Minibinder design against a DUF732 domain-containing protein

Target, from Sanguibacter gelidistatuariae: MARNNTRRTLRLFLMLTCVGIAVSGCADKVTFSDGVASSPYHEIFERELSGPLSEFQKEILADGVVTDSEVTEAQGRFKSCFEDLGYSVGIDPNDGSYTWSGKVGDDQAVVEAAYDECKEKFVSAVGPMYYDMKKNPKNEVFEDLIVECLKRNGYIDPGFATKMTGETIITLLTDENSACFQNPMES

Starting binder, 90 residues: SDSEDEEEVMELIEELEELLDSNPDESNKAKIIAILLRILYLIVKGKVSKKLTSEARKNFKKVVKKYRSDFRSSANFGFFDWLEDVFNLR

Structure prediction before any mutation:
Amino acid sequence: MARNNTRRTLRLFLMLTCVGIAVSGCADKVTFSDGVASSPYHEIFERELSGPLSEFQKEILADGVVTDSEVTEAQGRFKSCFEDLGYSVGIDPNDGSYTWSGKVGDDQAVVEAAYDECKEKFVSAVGPMYYDMKKNPKNEVFEDLIVECLKRNGYIDPGFATKMTGETIITLLTDENSACFQNPMES
Amino acid sequence: SDSEDEEEVMELIEELEELLDSNPDESNKAKIIAILLRILYLIVKGKVSKKLTSEARKNFKKVVKKYRSDFRSSANFGFFDWLEDVFNLR
Repeated sequence: MARNNTRRTLRLFLMLTCVGIAVSGCADKVTFSDGVASSPYHEIFERELSGPLSEFQKEILADGVVTDSEVTEAQGRFKSCFEDLGYSVGIDPNDGSYTWSGKVGDDQAVVEAAYDECKEKFVSAVGPMYYDMKKNPKNEVFEDLIVECLKRNGYIDPGFATKMTGETIITLLTDENSACFQNPMES
Repeated sequence: SDSEDEEEVMELIEELEELLDSNPDESNKAKIIAILLRILYLIVKGKVSKKLTSEARKNFKKVVKKYRSDFRSSANFGFFDWLEDVFNLR
């Protein structure tokens, strides 16, 4: 009786779970770690963990932290992936930027496709998230950073207090102040 | 006004497409960013047609796809996340 109820309950649970997942989406069964939930970047972590990201990168992102050793390992795997095809890539250790090339005579579209494939496997989320969190650990709102950059550089009144949104802040853009939109923390 | 803005957007899209076909390098990244900001400005300030706005968004998606990890891991911190949000490109 208990064994029969357990097997029927398991099969019904699996069937109901599969039907529920198919109807309401499998994302409802995904839970996020306490590290993800408490991160200033939790929305970005949740988006990447719920999306088509590689299992290698999802494993790194699962705890809501990207460590120096994790990004170094990811970059190492990316480099090996691309170089095993006979191509070249260098990675700047300070900002994570890539310099890459194919072999002499290669079809550029083929080289770019290989680059994209290797990048998507190992670094497409882990790389950017590591450097974003390093530079903006509190995930401050980008429009606020732009306004502060504009004030700091004298492009707008230091008493400017209007809360700007993505579309409304573009009304402040000029040729002369565009650096504040591109890189507000360092301009 | 509207026709001048549309002509400039068309020219900027053509230039952007040429840069996207080139090998990535830091000079091309800087030019791409400048072009994207100029197109964005013209769309927001000028009355650029729905067709050209759609064309610009397609090119923004190409840039995001090609350069996501390069731009987000460089001195252009947060810009492409912001751009995707502003234009609802996700």

The site was largely helical. The binder's second and fourth helices covered the target's nonpolar Phe142, Ile170, Leu173 and Phe181, with salt bridges nearby to target Glu112, Asp132 and Asp175. Every structure and binding verdict here came from computation, not experiment.

Mutant 1 combined L40A, R68Y and A75N. Binder Leu40 had rested on target Ile170, Ala75 had grazed target Gln182 and Asn183, and Arg68 had no steady partner. The calculation disfavored it. No reliable placement emerged, so lost nonpolar contact at position 40 was only a possible cause.

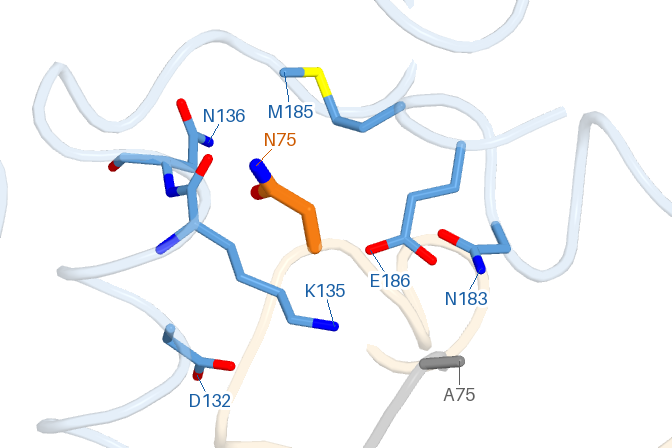
A75N overlaid on the earlier pose near target Lys135 and Asn183, with the old side chain gray, the new one orange and target residues blue. These views use one predicted model apiece and draw its polar contacts as dashes; the text goes by what most predictions agree on, which may be fewer bonds.

Mutant 2 carried L37Y and R68F. Binder Leu37 had lain against target Phe181 and Gln182, while Arg68 lacked a lasting contact. The model judged it less likely to bind. Its position was too uncertain to show whether either ring was responsible.

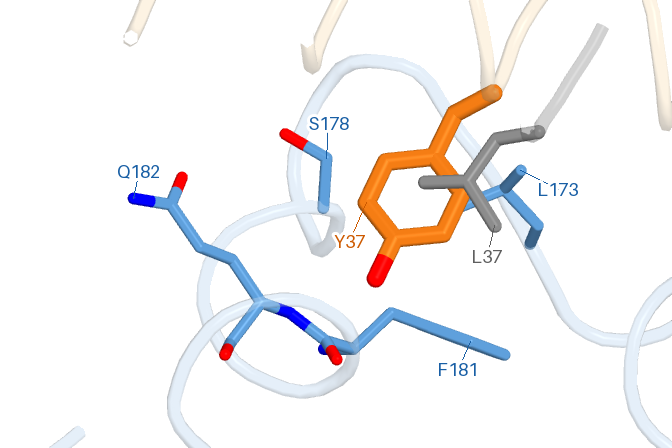
L37Y with target Leu173, Phe181 and Gln182.

Mutant 3 paired L40W, at the contact with target Ile170, with N76T, where the asparagine had brushed target Gln182. It was predicted to destabilize the complex. Again there was no dependable pose to explain why, and the starting binder remained the working design.

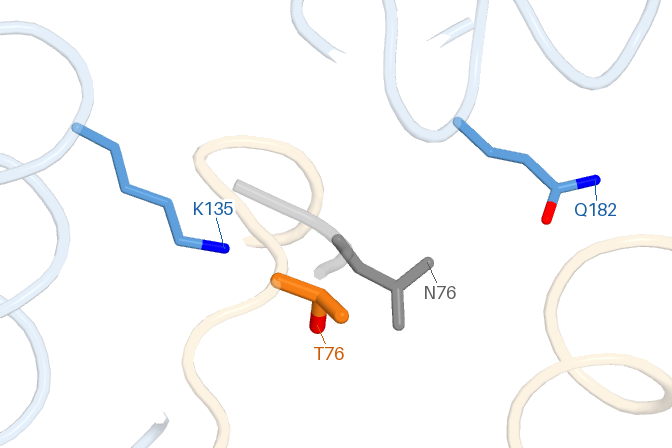
N76T overlaid on the earlier pose, with target Lys135 and Gln182.

Mutant 4 introduced Y41K and S74V. Binder Tyr41 had leaned on target Leu173, and Ser74 had skimmed target Asp95 and Lys135. The calculation favored the pair, which entered the working design. In a shifted pose, Lys41 kept the Leu173 contact and hydrogen-bonded to its backbone, while Val74 had no steady partner. Lysine probably suited this spot by offering both a greasy stem and a hydrogen-bond donor.

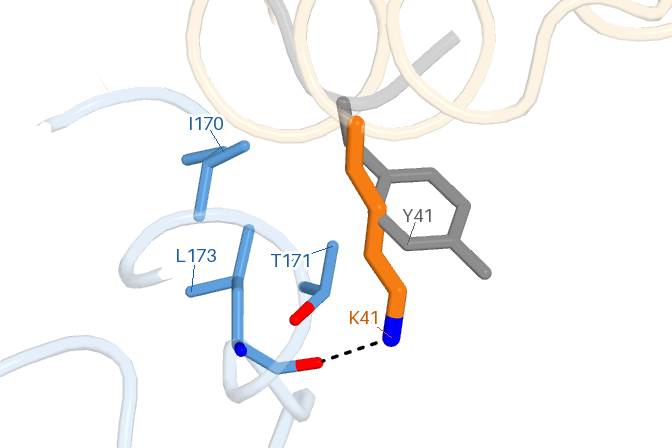
Y41K with target Ile170, Thr171 and Leu173.

Mutant 5 made K41D and F71I, replacing the lysine bonded to target Leu173 and a loop phenylalanine without steady contacts. By the model, binding became less likely. The binder moved, Asp41 only grazed target Ile170 and Leu173, and Ile71 stayed unengaged. Aspartate, short and unable to donate that hydrogen bond, was the likelier cause.

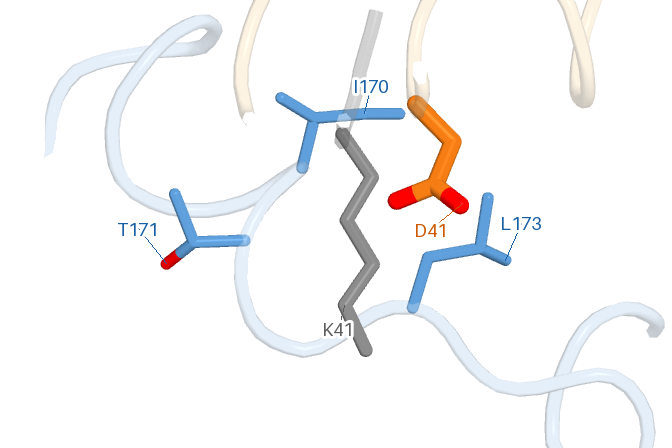
K41D with target Ile170, Thr171 and Leu173.

Mutant 6 held S73K and A75S. Binder Ser73 had lightly touched target Asp95, Ser97 and Pro128, and Ala75 target Asp132. These replacements were disfavored by the calculation. Lys73 settled against target Ser97, Ser75 found no partner, and the shifted binder gained polar bonds to target Glu143 and Glu167. The contacts did not explain the result.

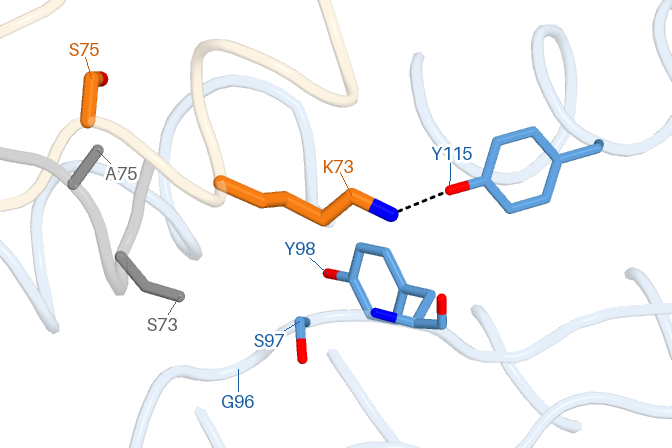
S73K and A75S near target Ser97 and Tyr98, with the old binder overlaid on the new pose.

Mutant 7 joined A34L to W82F. Binder Ala34 had scarcely reached target Gln182, while Trp82 had covered target Phe142, Glu143, Gly166, Ile170 and Phe181. The pair was predicted to stabilize the complex and was carried forward. Leu34 now pressed on Gln182, Phe82 traded Phe181 for target Ile146, and binder Arg38 regained its salt bridge to target Asp175 as the pose adjusted. The smaller ring may have seated better, though the longer Leu34 could also have contributed.

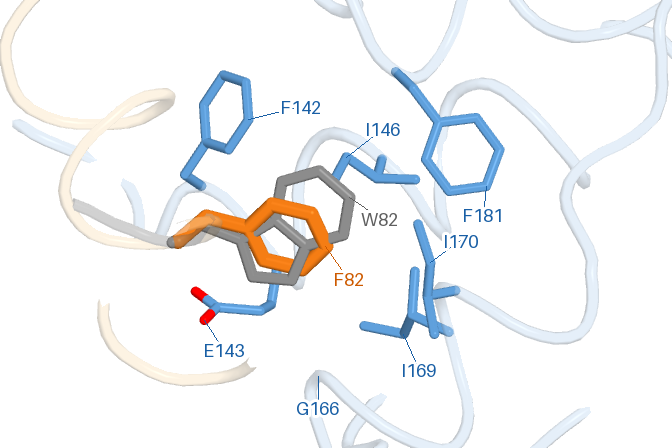
W82F with target Phe142, Glu143, Ile146 and Ile170.

Mutant 8 comprised L37F, K41I and F82L. Binder Leu37 had met target Phe181, Lys41 target Thr171 and Leu173, and Phe82 the patch around target Phe142. The model rated it far less likely to bind. In the altered pose, Phe37 and Ile41 both touched Leu173, but the backbone hydrogen bond was gone, and Leu82 reached only target Gly166 and Ile169. Losing that bond and the ring's broad coverage may both have mattered.

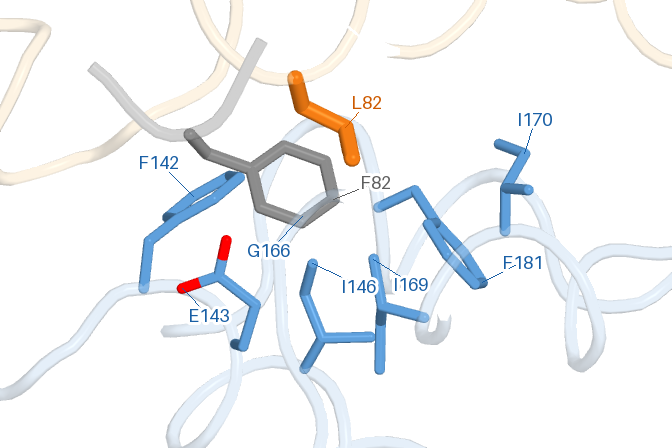
F82L with target Phe142, Ile146, Gly166 and Ile169.

Mutant 9 tested K41Y and V74K. Binder Lys41 had been bonded to target Leu173, and Val74 had brushed target Lys135 and Gln182. The calculation preferred the working design. Tyr41 lay across target Ile170, Thr171 and Leu173 without the hydrogen bond, Lys74 had no partner, and the repositioned binder lost its bridge to target Asp175. Nonpolar contact alone seemed insufficient at position 41.

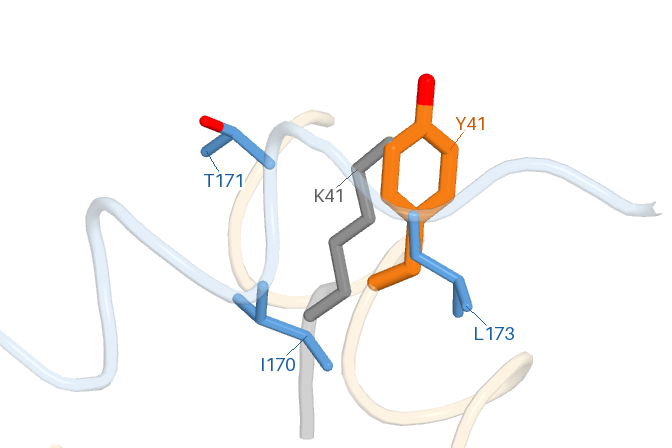
K41Y with target Ile170, Thr171 and Leu173.

Mutant 10 contained E26I, L37A and V74H. Binder Leu37 had rested on target Phe181, with Glu26 grazing target Ser97 and Val74 grazing target Lys135 and Gln182. A large destabilization was predicted. None of the new side chains made firm contact, and binder Phe77 slid off target Ile44 and Pro128. Alanine was plausibly too short to reach Phe181.

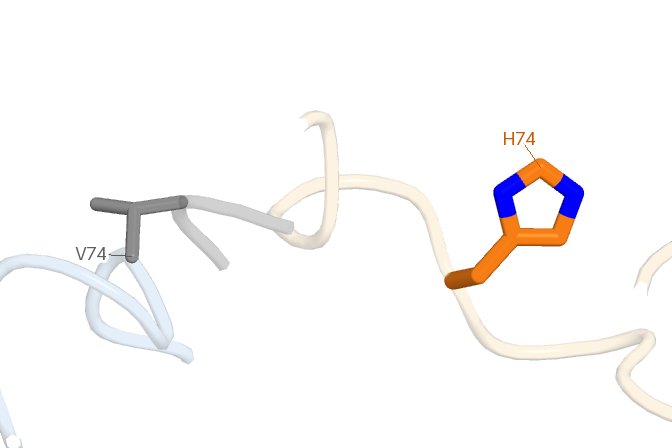
V74H, with the old binder overlaid on the new pose and no target residue near enough to draw.

Mutant 11 brought together E26M, at a faint contact with target Ser97, and F79I, whose ring had lain against target Phe142. It was strongly disfavored by the calculation. Met26 skimmed target Tyr98, while Ile79 touched target Phe142, Glu143 and Ile169, with a backbone hydrogen bond to Glu143. However, binder Ile33 left target Gln182, and Phe77 left target Ile44 and Pro128. The new contacts apparently could not offset that displacement.

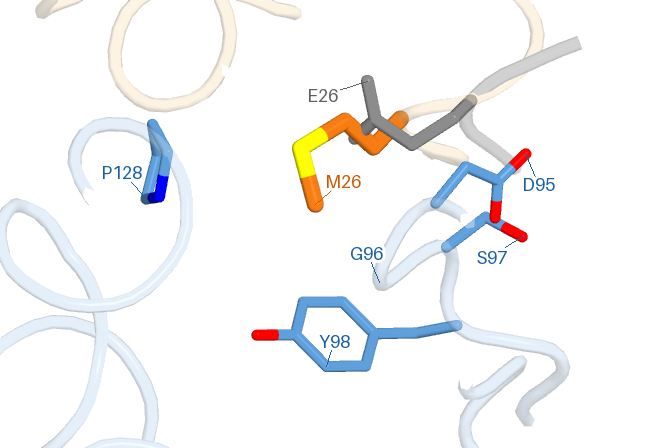
E26M near target Ser97 and Tyr98, with the old binder overlaid on the new pose.

Mutant 12 carried A30F and L34Y. Binder Ala30 had touched target Gln182 lightly, and Leu34 more firmly. Binding was much less likely, by the model. The binder docked differently, with Phe30 on target Phe142 and Pro184, and Tyr34 on target Leu173, Ser178, Phe181 and Gln182. The added bulk may have been incompatible with the earlier seating.

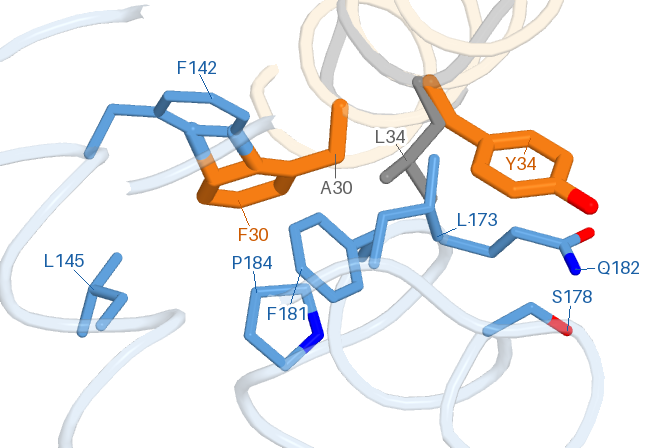
L34Y and A30F near target Phe142, Phe181 and Gln182, with the old binder overlaid on the new pose.

Mutant 13 combined S69M and V74S. Binder Ser69 had hydrogen-bonded to target Lys119, and Val74 had skimmed target Lys135 and Gln182. The complex was predicted to be less stable. Both new residues made only glancing contacts in a shifted pose. Losing the hydroxyl at position 69 may have outweighed gains elsewhere, including a salt bridge to target Glu48.

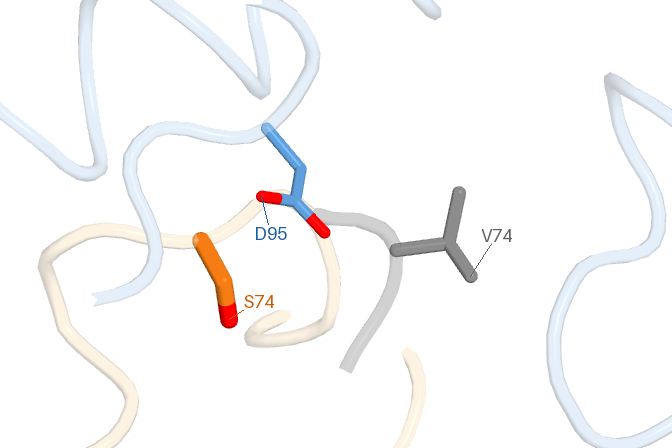
V74S near target Asp95, with the old binder overlaid on the new pose.

Mutant 14 paired L37F with F71L. Binder Leu37 had met target Phe181, whereas Phe71 had no regular partner. The calculation heavily disfavored the combination. Leu71 remained unengaged and Phe37 spread over target Phe142, Ile170 and Phe181, but binder Phe82 lost target Ile146. A ring at position 37 may have crowded the patch it shared with Phe82.

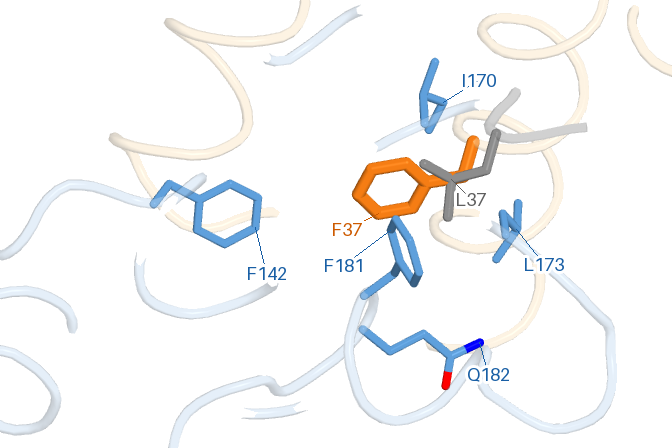
L37F with target Phe142, Ile170 and Phe181.

Mutant 15 introduced G78K, D85K and V86I. Binder Gly78 had grazed target Phe142, Asp85 had sat near the like-charged target Glu143, and Val86 had contacted target Gly166 and Glu167. The model found it more likely to bind, and it became the working design. Lys78 lay along Phe142 and hydrogen-bonded to target Asn139, Lys85 formed a salt bridge with Glu143, and Ile86 kept Gly166, although binder Leu40 left target Ile170. Turning repulsion into attraction probably helped, but no replacement was tested alone.

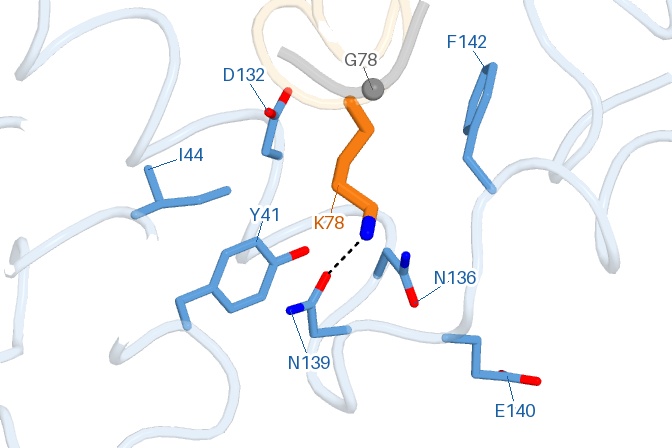
G78K with target Asn139, Glu140 and Phe142.

Mutant 16 made A30S and F79T. Binder Ala30 had no steady contact, while Phe79 had spanned target Phe142, Phe181 and Gln182. The pair was predicted to destabilize the complex. Ser30 made a backbone hydrogen bond to Gln182, and Thr79 kept Phe142 and bonded to the Phe181 backbone, but binder Phe77 lost target Ile44 and Glu48. The polar bonds seemed a poor exchange for the ring.

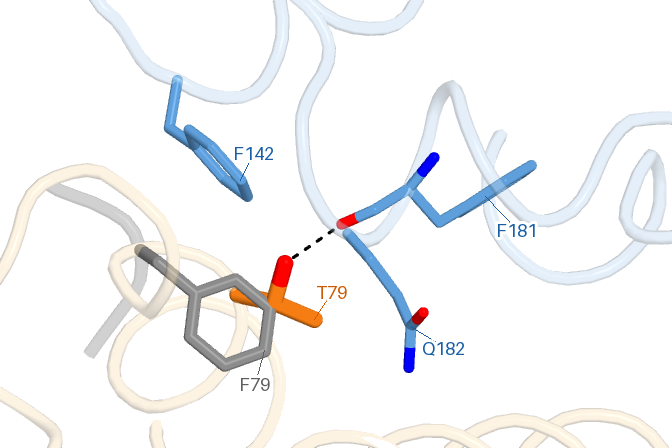
F79T with target Phe142, Phe181 and Gln182.

Mutant 17 combined F71Y, where the ring had brushed target Asp95, with F79T, at the contact with target Phe142, Phe181 and Gln182. It was disfavored by the calculation. Tyr71 hydrogen-bonded to target Tyr98 and nestled against target Val123, Gly127 and Pro128. Thr79 retained only Phe142, and binder Lys41 no longer lay against target Leu173. Losing Phe79 may have masked any benefit from the tyrosine.

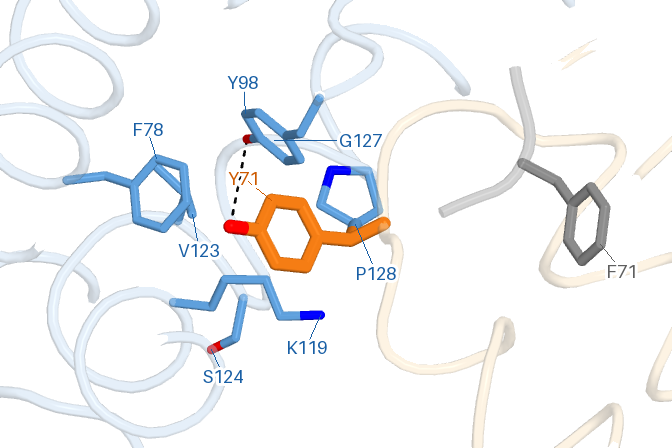
F71Y near target Tyr98, Val123 and Pro128, with the old binder overlaid on the new pose.

The best design was mutant 15, carrying A34L, Y41K, S74V, G78K, W82F, D85K and V86I. It had a confidently modelled interface and was predicted to be far more likely to bind than the starting binder.

Final sequence: SDSEDEEEVMELIEELEELLDSNPDESNKAKIILILLRILKLIVKGKVSKKLTSEARKNFKKVVKKYRSDFRSVANFKFFDFLEKIFNLR

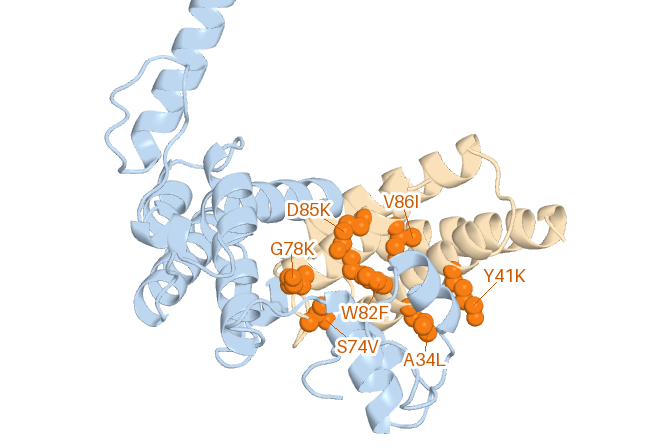
The whole final complex, with the target pale blue, the binder pale orange and side chains changed from the start as orange spheres.

The predictions favored a nonpolar center with closely fitted side chains, although replacements always came in groups and individual credit remained an inference. On the binder, that meant leucine at 37 against target Leu173 and Phe181, and phenylalanines at 79 and 82 around target Phe142. Binder Phe77, never replaced, covered target Ile44, Pro128 and Met129, and often lost contacts in disfavored mutants.

Around that center, the calculation favored lysines at binder positions 41, 78 and 85, reaching the target's Leu173 backbone, Asn139 and Glu143, respectively. Binder Arg38, Lys66, Asp70, Asp81 and Arg90 supplied further salt bridges to target Asp175, Glu112, Lys119, Arg47 and Glu167. The predictions argued against rings or alanine at binder position 37, paired rings at 30 and 34, smaller nonaromatic residues at 79 or 82, giving up lysine at 41, and an acid facing target Glu143.